Our target is a pyrimidine/purine nucleoside phosphorylase from Nitrosomonadales, possibly just one domain of it. The site spans a face of strands and the loops around them, and our binder is an antibody Fv.

Target: MSDRIDNVSVGKKANVFFDGKCVSHSVFFPDGSRKTVGVVLPHSKLTFNVGTPELMEISGGTCQVRIAGESGFKTYAEGSSFSVAANGSFDIHTDADAVHYVCSFG

Starting Fv: VH: QVQLQQPGAELVRPGASVKLSCKASGYTFDEYNINWFKQRPDQGLEWIGRIIIVYNTVHYNQKFKDKAILTVDRSSSTAYMQLSSLTSEDSAVYYCTRDQWGSHVPYDKEYWGQGTSVTVSS VL: DVVMTQTPLSLPVSLGDQASISCRSSQTVVNELGYSDLHWYLQKPGQSPKLLIYKVSYRASGVPDRFSGSGSGTDFTLKISRVEAEDLGVYFCSQDIKGRYTFGGGTKLEIK

The two are predicted to dock like this:
């Protein structure tokens, strides 16, 4: 039940980052808002810089995340989330499993 | 580089209609919404409506629902606003804007056209 | 509709002064993620509005740090720590909660 986002339009062309280590699709809601649904491949160490605030909800797998300005890496597993302020950044590390996420912008 | 190109001026007669254009470039047109605004010197800025291009639906400010019609032509990446039954109250500058952005972009999340000055001559 | 009340309507200053502009919304503008959808614009003569501050306190790209925004609830403030000639023009606050925009009436920042 919570494994789906219903009643959305999906962009066919993926957003591809870091030579394919992170791939997402934009999903468009009837109210004009947007999210992305994506995956970070196993054994990835990526740094994202953000413009607008973001909420990252982990929908599968487990990753280690360090948000700029915080002291170190924390573990985020399925069902957990983290927020990144405007002009912020975060490092995300994956191990043997891919990490699945939903990103909201706000 | 994102741009929204609007014609500078339109001179129209009372009672007529005018169709204002907003030519978008530098991004994937149908992934973003287009808003339209009216500005008169003594009335400030008013939101007319937003077209959600992906769904081809429009959300209007109720004040403008019988005045404005928002459309797009996806093949030319152009948004349009038709204003009908023009009166002197419709003399204003009209702006189009793009109000959504993609992930991990710079802070300038809005892009404004330069505006079209509509003059309704009596 | 959310009514935005902006004061003062005119703000005469000398260059180098601090300036402060107030904006009050008639109801909450907090979105689903907990951010207030309250923004500030500067419009110079003959130009379109330019975004200065978004979500209360975040400066848009290229905006000098002498501009700062603050506030919570329904009361918001834009401050300019040292006014420069390029800062003159009309300032607007706006909100766009649920995608429906309203604007304050504007504050003209002008030389005494």
């Amino acid at each position: 039940m919570s494994d789906r986002i219903d009643n959305v339009s999906v962009g066919k062309k993926a957003n591809v980052f870091f030579d394919g280590k992170c791939v997402s699709h934009s999903v468009f809601f009837p109210d004009g808002s947007r999210k992305t649904v994506g995956v970070v491949l196993p054994h990835s160490k990526l740094t994202f810089n953000v413009g607008t605030p973001e909420l990252m909800e982990i929908s599968g797998g487990t990753c280690q995340v360090r948000i700029a300005g915080e002291s170190g890496f924390k573990t985020y597993a399925e069902g957990s989330s983290f927020s990144v302020a405007a002009n912020g950044s975060f490092d995300i590390h994956t191990d043997a499993d891919a990490v699945h996420y939903v990103c909201s912008f706000g | 580089q994102v741009q929204l190109q609007q014609p500078g001026a339109e001179l129209v007669r009372p009672g007529a209609s005018v169709k204002l254009s907003c030519k978008a470039s530098g991004y994937t047109f149908d992934e973003y919404n287009i808003n339209w605004f009216k500005q008169r010197p003594d009335q400030g800025l008013e939101w007319i409506g937003r077209i959600i291009i992906v769904y081809n639906t429009v959300h209007y400010n109720q004040k403008f629902k019988d005045k404005a019609i928002l459309t797009v032509d996806r093949s030319s990446s152009t948004a349009y606003m038709q204003l009908s039954s023009l009166t002197s109250e419709d003399s204003a500058v009209y702006y189009c804007t793009r109000d959504q952005w993609g992930s991990h972009v710079p802070y300038d999340k809005e892009y404004w056209g330069q505006g079209t000055s509509v003059t309704v001559s009596s | 509709d959310v009514v935005m009340t902006q004061t003062p309507l005119s703000l005469p200053v000398s260059l180098g002064d601090q300036a402060s502009i107030s904006c009050r919304s008639s109801q909450t503008v907090v979105n689903e993620l907990g951010y207030s959808d309250l923004h500030w614009y500067l419009q110079k003569p003959g130009q379109s509005p330019k975004l200065l501050i978004y979500k209360v306190s975040y400066r848009a790209s290229g905006v000098p740090d002498r501009f700062s925004g603050s506030g919570s609830g329904t009361d918001f403030t834009l401050k300019i720590s040292r006014v420069e000639a390029e800062d003159l023009g009309v300032y607007f606050c706006s909100q766009d909660i649920k995608g429906r925009y309203t604007f304050g009436g504007g504050t003209k920042l002008e030389i005494k």

Numbering is sequential along each chain, and residues without a VH or VL label belong to the target. Every structure and outcome here is computed, not measured. Each variant is compared with its parent, the best design so far.

## Variant 1: VH 104

In predicted binding, VH H104F is a large step backward. The parent's histidine lies against F17 and F48 and hydrogen-bonds to E54. Phenylalanine keeps a ring but cannot make that bond, which may be why no reliable pose emerges.

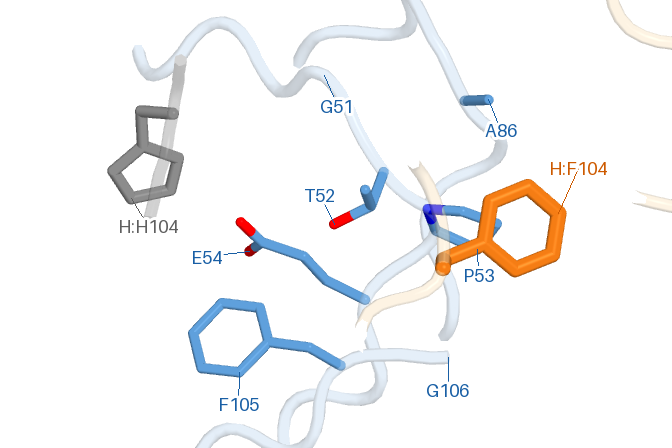
VH H104F is overlaid on the earlier pose near E54 and F105, with the old side chain gray, the new one orange and target residues blue. In every panel, a dashed line is a polar contact in that particular model; some don't hold up in repeat predictions, and the text doesn't count them.

## Variant 2: VH 55

With VH Y55W, modelled recognition is about equal to the parent's. Tyrosine rests on S9, F28, F29 and P30 and bonds to the backbones of S9 and F28. Tryptophan reaches N7 and V8 and trades the S9 bond for one to F29's backbone. Either ring seems to suit this patch, so we keep the parent.

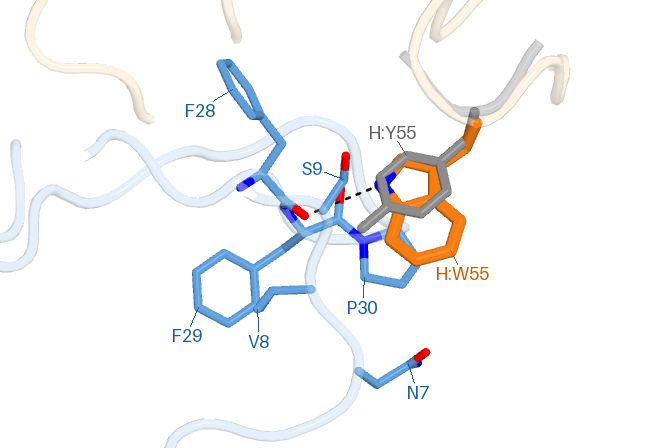
VH Y55W is shown with N7–S9 and F28–P30.

## Variant 3: VH 55 and VL 54

Modelling suggests that VH Y55D + VL Y54Q loses much of its affinity. No convincing pose is found. Both edits remove rings that combine packing with backbone hydrogen bonds, the VL tyrosine touching A86 and bonding to G51. We cannot apportion the loss.

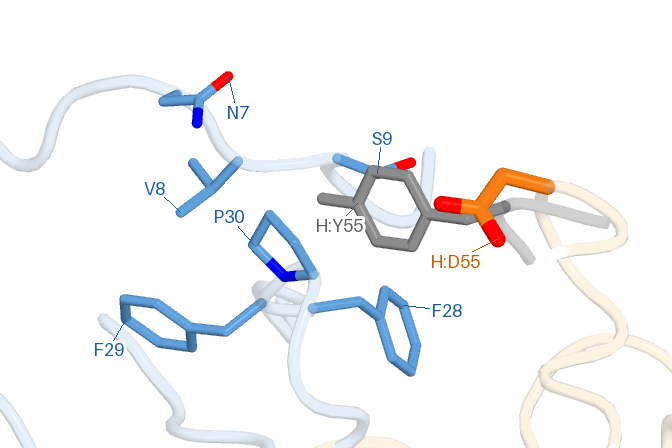
VH Y55D is overlaid on the earlier pose beside N7–S9 and F28–P30.

## Variant 4: CDR-L1

VL E32S + L33F far outperforms the parent in the prediction, and we carry both edits forward. Phenylalanine keeps leucine's contacts with L55 and S104–G106 and adds P53 and E54, while VL Y35 gains a bond to A86's backbone. Neither residue at VL 32 steadily touches the target. Broader coverage by the ring is a plausible explanation, though the pair is not separated.

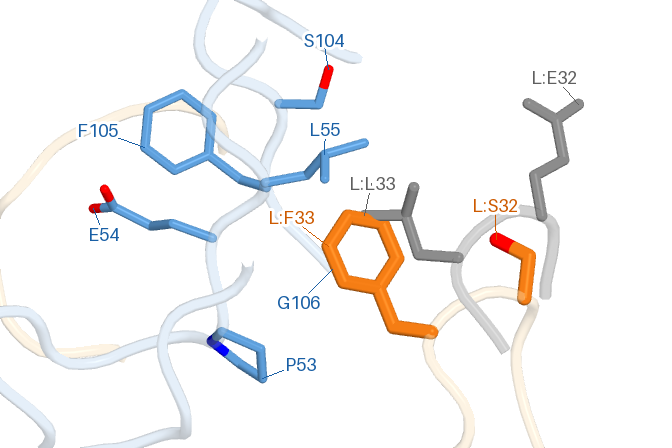
VL E32S + L33F is shown with P53–L55 and S104–G106.

## Variant 5: VH 55 and three VL positions

For computed binding, VH Y55R + VL F33V + Y54Q + K55H is a major setback. Arginine still bonds to S9 and F28 but no longer packs against them. Valine loses P53, E54 and G106, and histidine drops lysine's bond to G106. Glutamine preserves the G51 bond. Thinner packing may matter, but no single edit can be blamed.

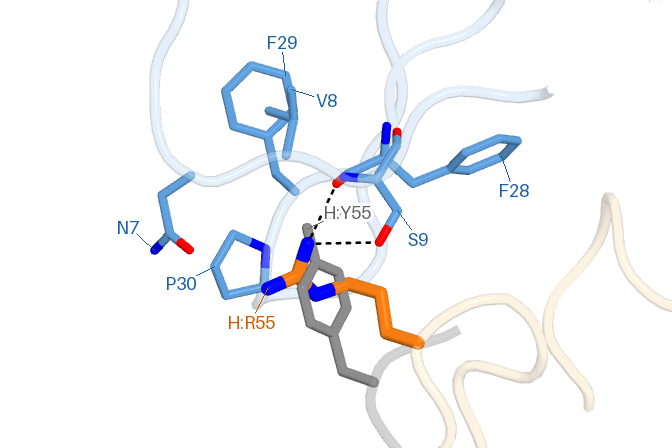
VH Y55R is shown beside N7–S9 and F28–P30.

## Variant 6: VH 55, VH 102 and CDR-L2

In VH Y55R + G102K + VL K55P + R59Y, predicted recognition is far poorer. There is no dependable pose to inspect. Proline cannot reproduce lysine's bond to G106, and a long side chain might disturb VH 102, where glycine's backbone bonds to R34. Both explanations are conjecture.

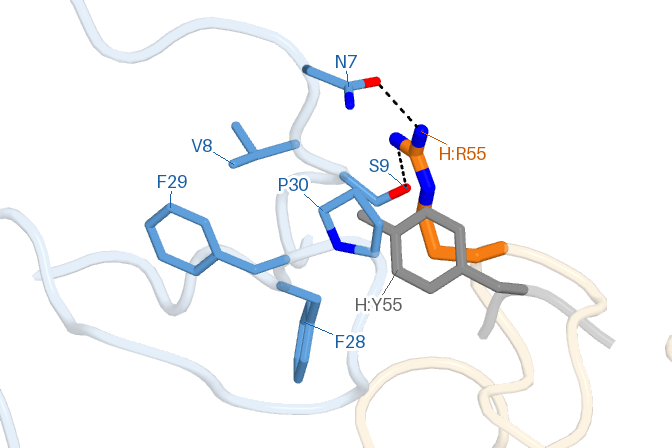
VH Y55R appears with N7–S9 and F28–P30.

## Variant 7: VH 106

With VH P106E, the binder is predicted to gain affinity, giving us a new parent. Proline only grazes G51, and glutamate has no lasting target contact. However, VH H104 gains a backbone-to-backbone bond with N49 and contacts with M56 and Y101. Removing proline's constraint may let CDR-H3 settle better.

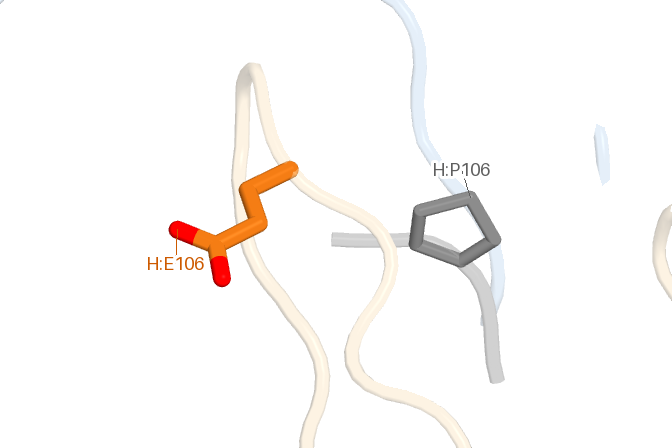
VH P106E is shown with the old binder overlaid on the new pose, with no target residue close enough to draw.

## Variant 8: VL 58

VL Y58S underperforms the parent in the model. Tyrosine lies against A86 and N87, which serine scarcely reaches, and VL Y35 also loses its hold on A86. This loop appears to favor a larger side chain.

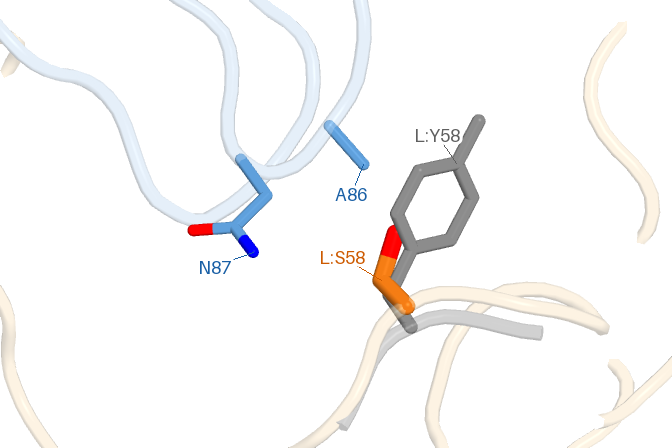
VL Y58S is shown with A86 and N87.

## Variant 9: VH 101 and VL 33

In predicted binding, VH W101E + VL F33L is a step backward. Tryptophan touches S33 and R34, whereas glutamate gives up S33 and forms a salt bridge with R34. Leucine loses the ring's contacts with P53 and E54. The new charge pair apparently does not offset the pair's other effects.

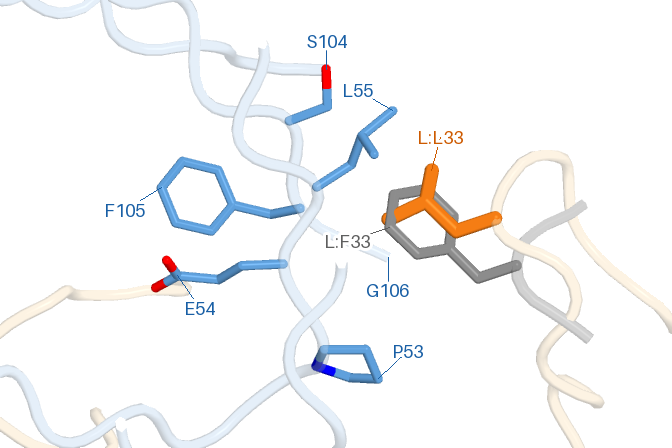
VL F33L is shown with P53–L55 and S104–G106.

## Variant 10: three VH positions and VL 54

With VH E31F + S103D + Y107D + VL Y54F, modelled recognition improves, and all four edits go forward. VH F31 adds G11 to the existing F28 contact. Where serine only brushed the target, VH D103 bonds to N15 and S24 and nestles against F17 and T36, a good match of carboxylate to polar donors.

VH D107 gives up tyrosine's contacts with G51 and T52, though VH W101 now touches both. VL F54 loses the G51 hydrogen bond but extends to A86 and N87. The credit belongs to the set.

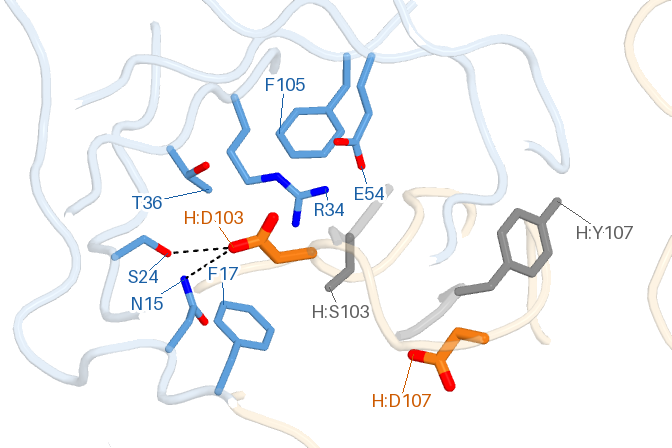
VH S103D + Y107D is shown with target residues including N15, F17, S24 and T36.

## Variant 11: CDR-H2, VL 31 and VL 58

Modelling suggests a steep loss of affinity for VH I52S + Y55R + VL N31H + Y58F. No trustworthy pose results. The edits shrink the side chain touching D31 and G32, remove the ring beside F28–P30 and replace the asparagine bonding to G106. Their individual costs are unresolved.

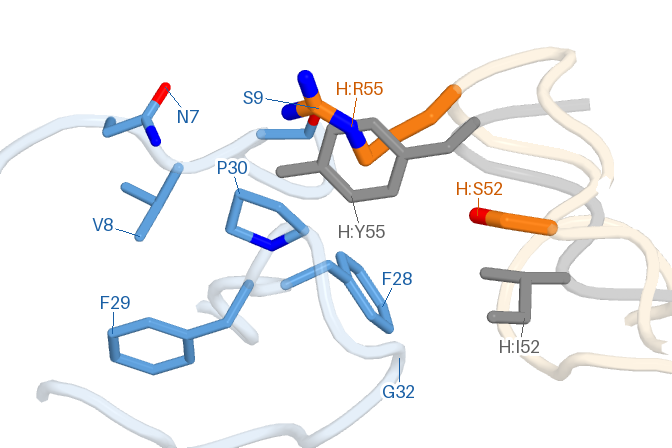
VH I52S + Y55R is shown with N7–S9, F28–P30 and G32.

## Variant 12: VH 55

VH Y55R alone falls short of the parent in the prediction. Arginine retains bonds to S9 and F28's backbone and still touches F29 and P30. It loses the S9 backbone bond and the packing against S9 and F28. Since tryptophan held its own here, a broad ring probably matters more than hydrogen bonding alone.

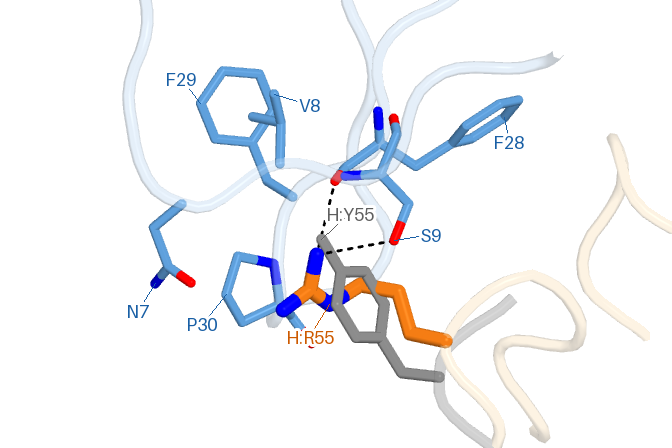
VH Y55R is drawn with N7–S9 and F28–P30.

## Variant 13: VL 35 and 54

For computed binding, VL Y35W + F54V is a large step down. Tryptophan reaches beyond tyrosine's P53 to E54, S83 and G106, but VL F33 loses P53 and E54, suggesting that the rings compete for space. Valine keeps none of phenylalanine's contacts with G51, A86 and N87. Either edit could be costly.

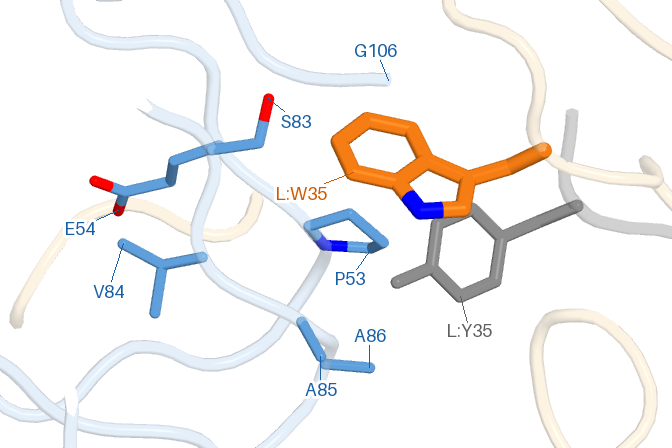
VL Y35W is shown with P53, E54, S83–A86 and G106.

## Variant 14: three VH positions and VL 54

In VH F31E + W101E + D103A + VL F54Y, predicted recognition is poorer. VH E31 loses G11, VH E101 loses G51 and T52, and alanine cannot bond to N15 or S24. VL Y54 regains the G51 bond but leaves A86 and N87. These losses may add up, though none is isolated.

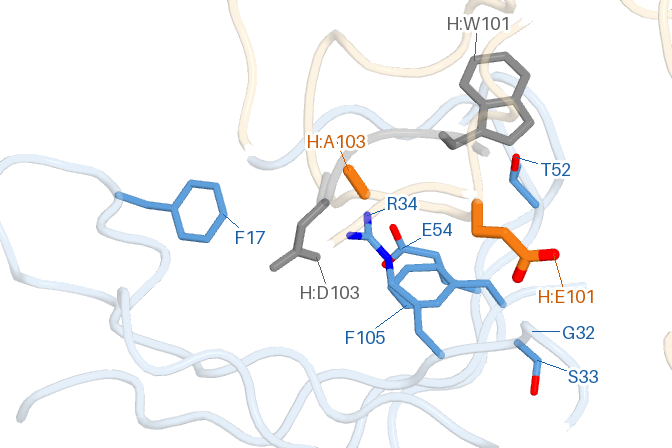
VH W101E + D103A is shown with target residues including F17, R34, T52 and E54.

## Variant 15: VH 54, CDR-H3 and VL 54

With VH V54Y + Q100N + H104F + VL F54Y, the binder is expected to lose affinity. VH Y54 adds S9 and a bond to V10's backbone, but the shorter VH N100 loses the G32 bond. VH F104 stays against F17 and F48 without bonding to E54, and VL Y54 again trades A86 and N87 for the G51 bond. The lost CDR-H3 hydrogen bonds may outweigh the gains.

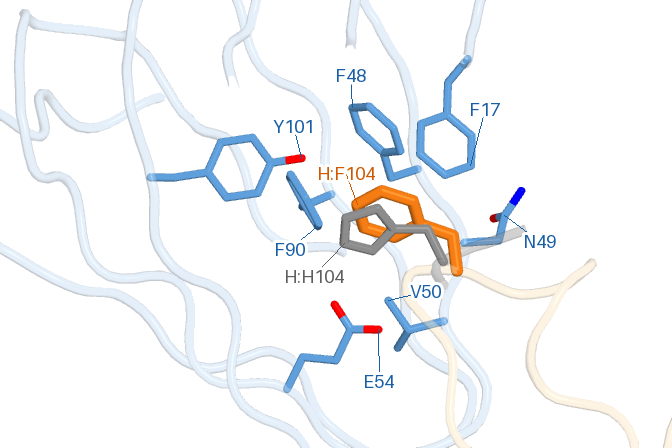
VH H104F is shown with target residues including F17, F48, E54 and F90.

## What this target wants

The best design is variant 10, predicted to bind far better than the start. It carries VH E31F + S103D + P106E + Y107D and VL E32S + L33F + Y54F.

Final Fv: VH: QVQLQQPGAELVRPGASVKLSCKASGYTFDFYNINWFKQRPDQGLEWIGRIIIVYNTVHYNQKFKDKAILTVDRSSSTAYMQLSSLTSEDSAVYYCTRDQWGDHVEDDKEYWGQGTSVTVSS VL: DVVMTQTPLSLPVSLGDQASISCRSSQTVVNSFGYSDLHWYLQKPGQSPKLLIFKVSYRASGVPDRFSGSGSGTDFTLKISRVEAEDLGVYFCSQDIKGRYTFGGGTKLEIK

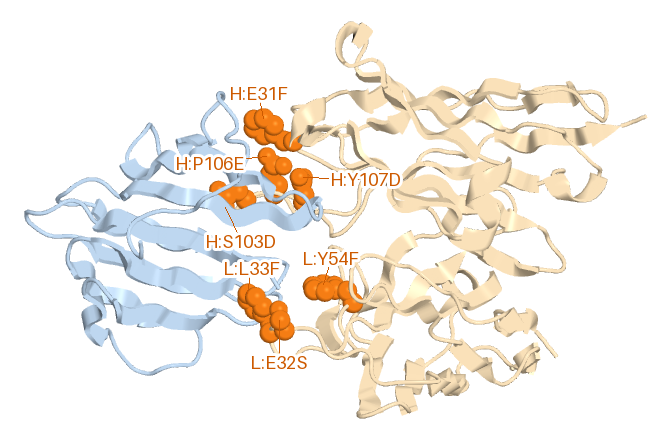
The final complex shows the target in pale blue, the binder in pale orange and side chains changed from the start as orange spheres.

The single edits give the clearest guidance. The predictions favor tyrosine or tryptophan at VH 55 against S9 and F28–P30, histidine at VH 104 beside F17, F48 and E54, and tyrosine at VL 58 over A86 and N87. They also prefer glutamate to proline at VH 106, apparently indirectly.

Less certainly, from combined edits, they favor aspartate at VH 103 for N15 and S24, tryptophan at VH 101, and phenylalanine at VH 31, VL 33 and VL 54. They argue against replacing interface rings with small or charged side chains where those rings cover the target closely, crowding VL F33, and giving up the hydrogen bond to E54.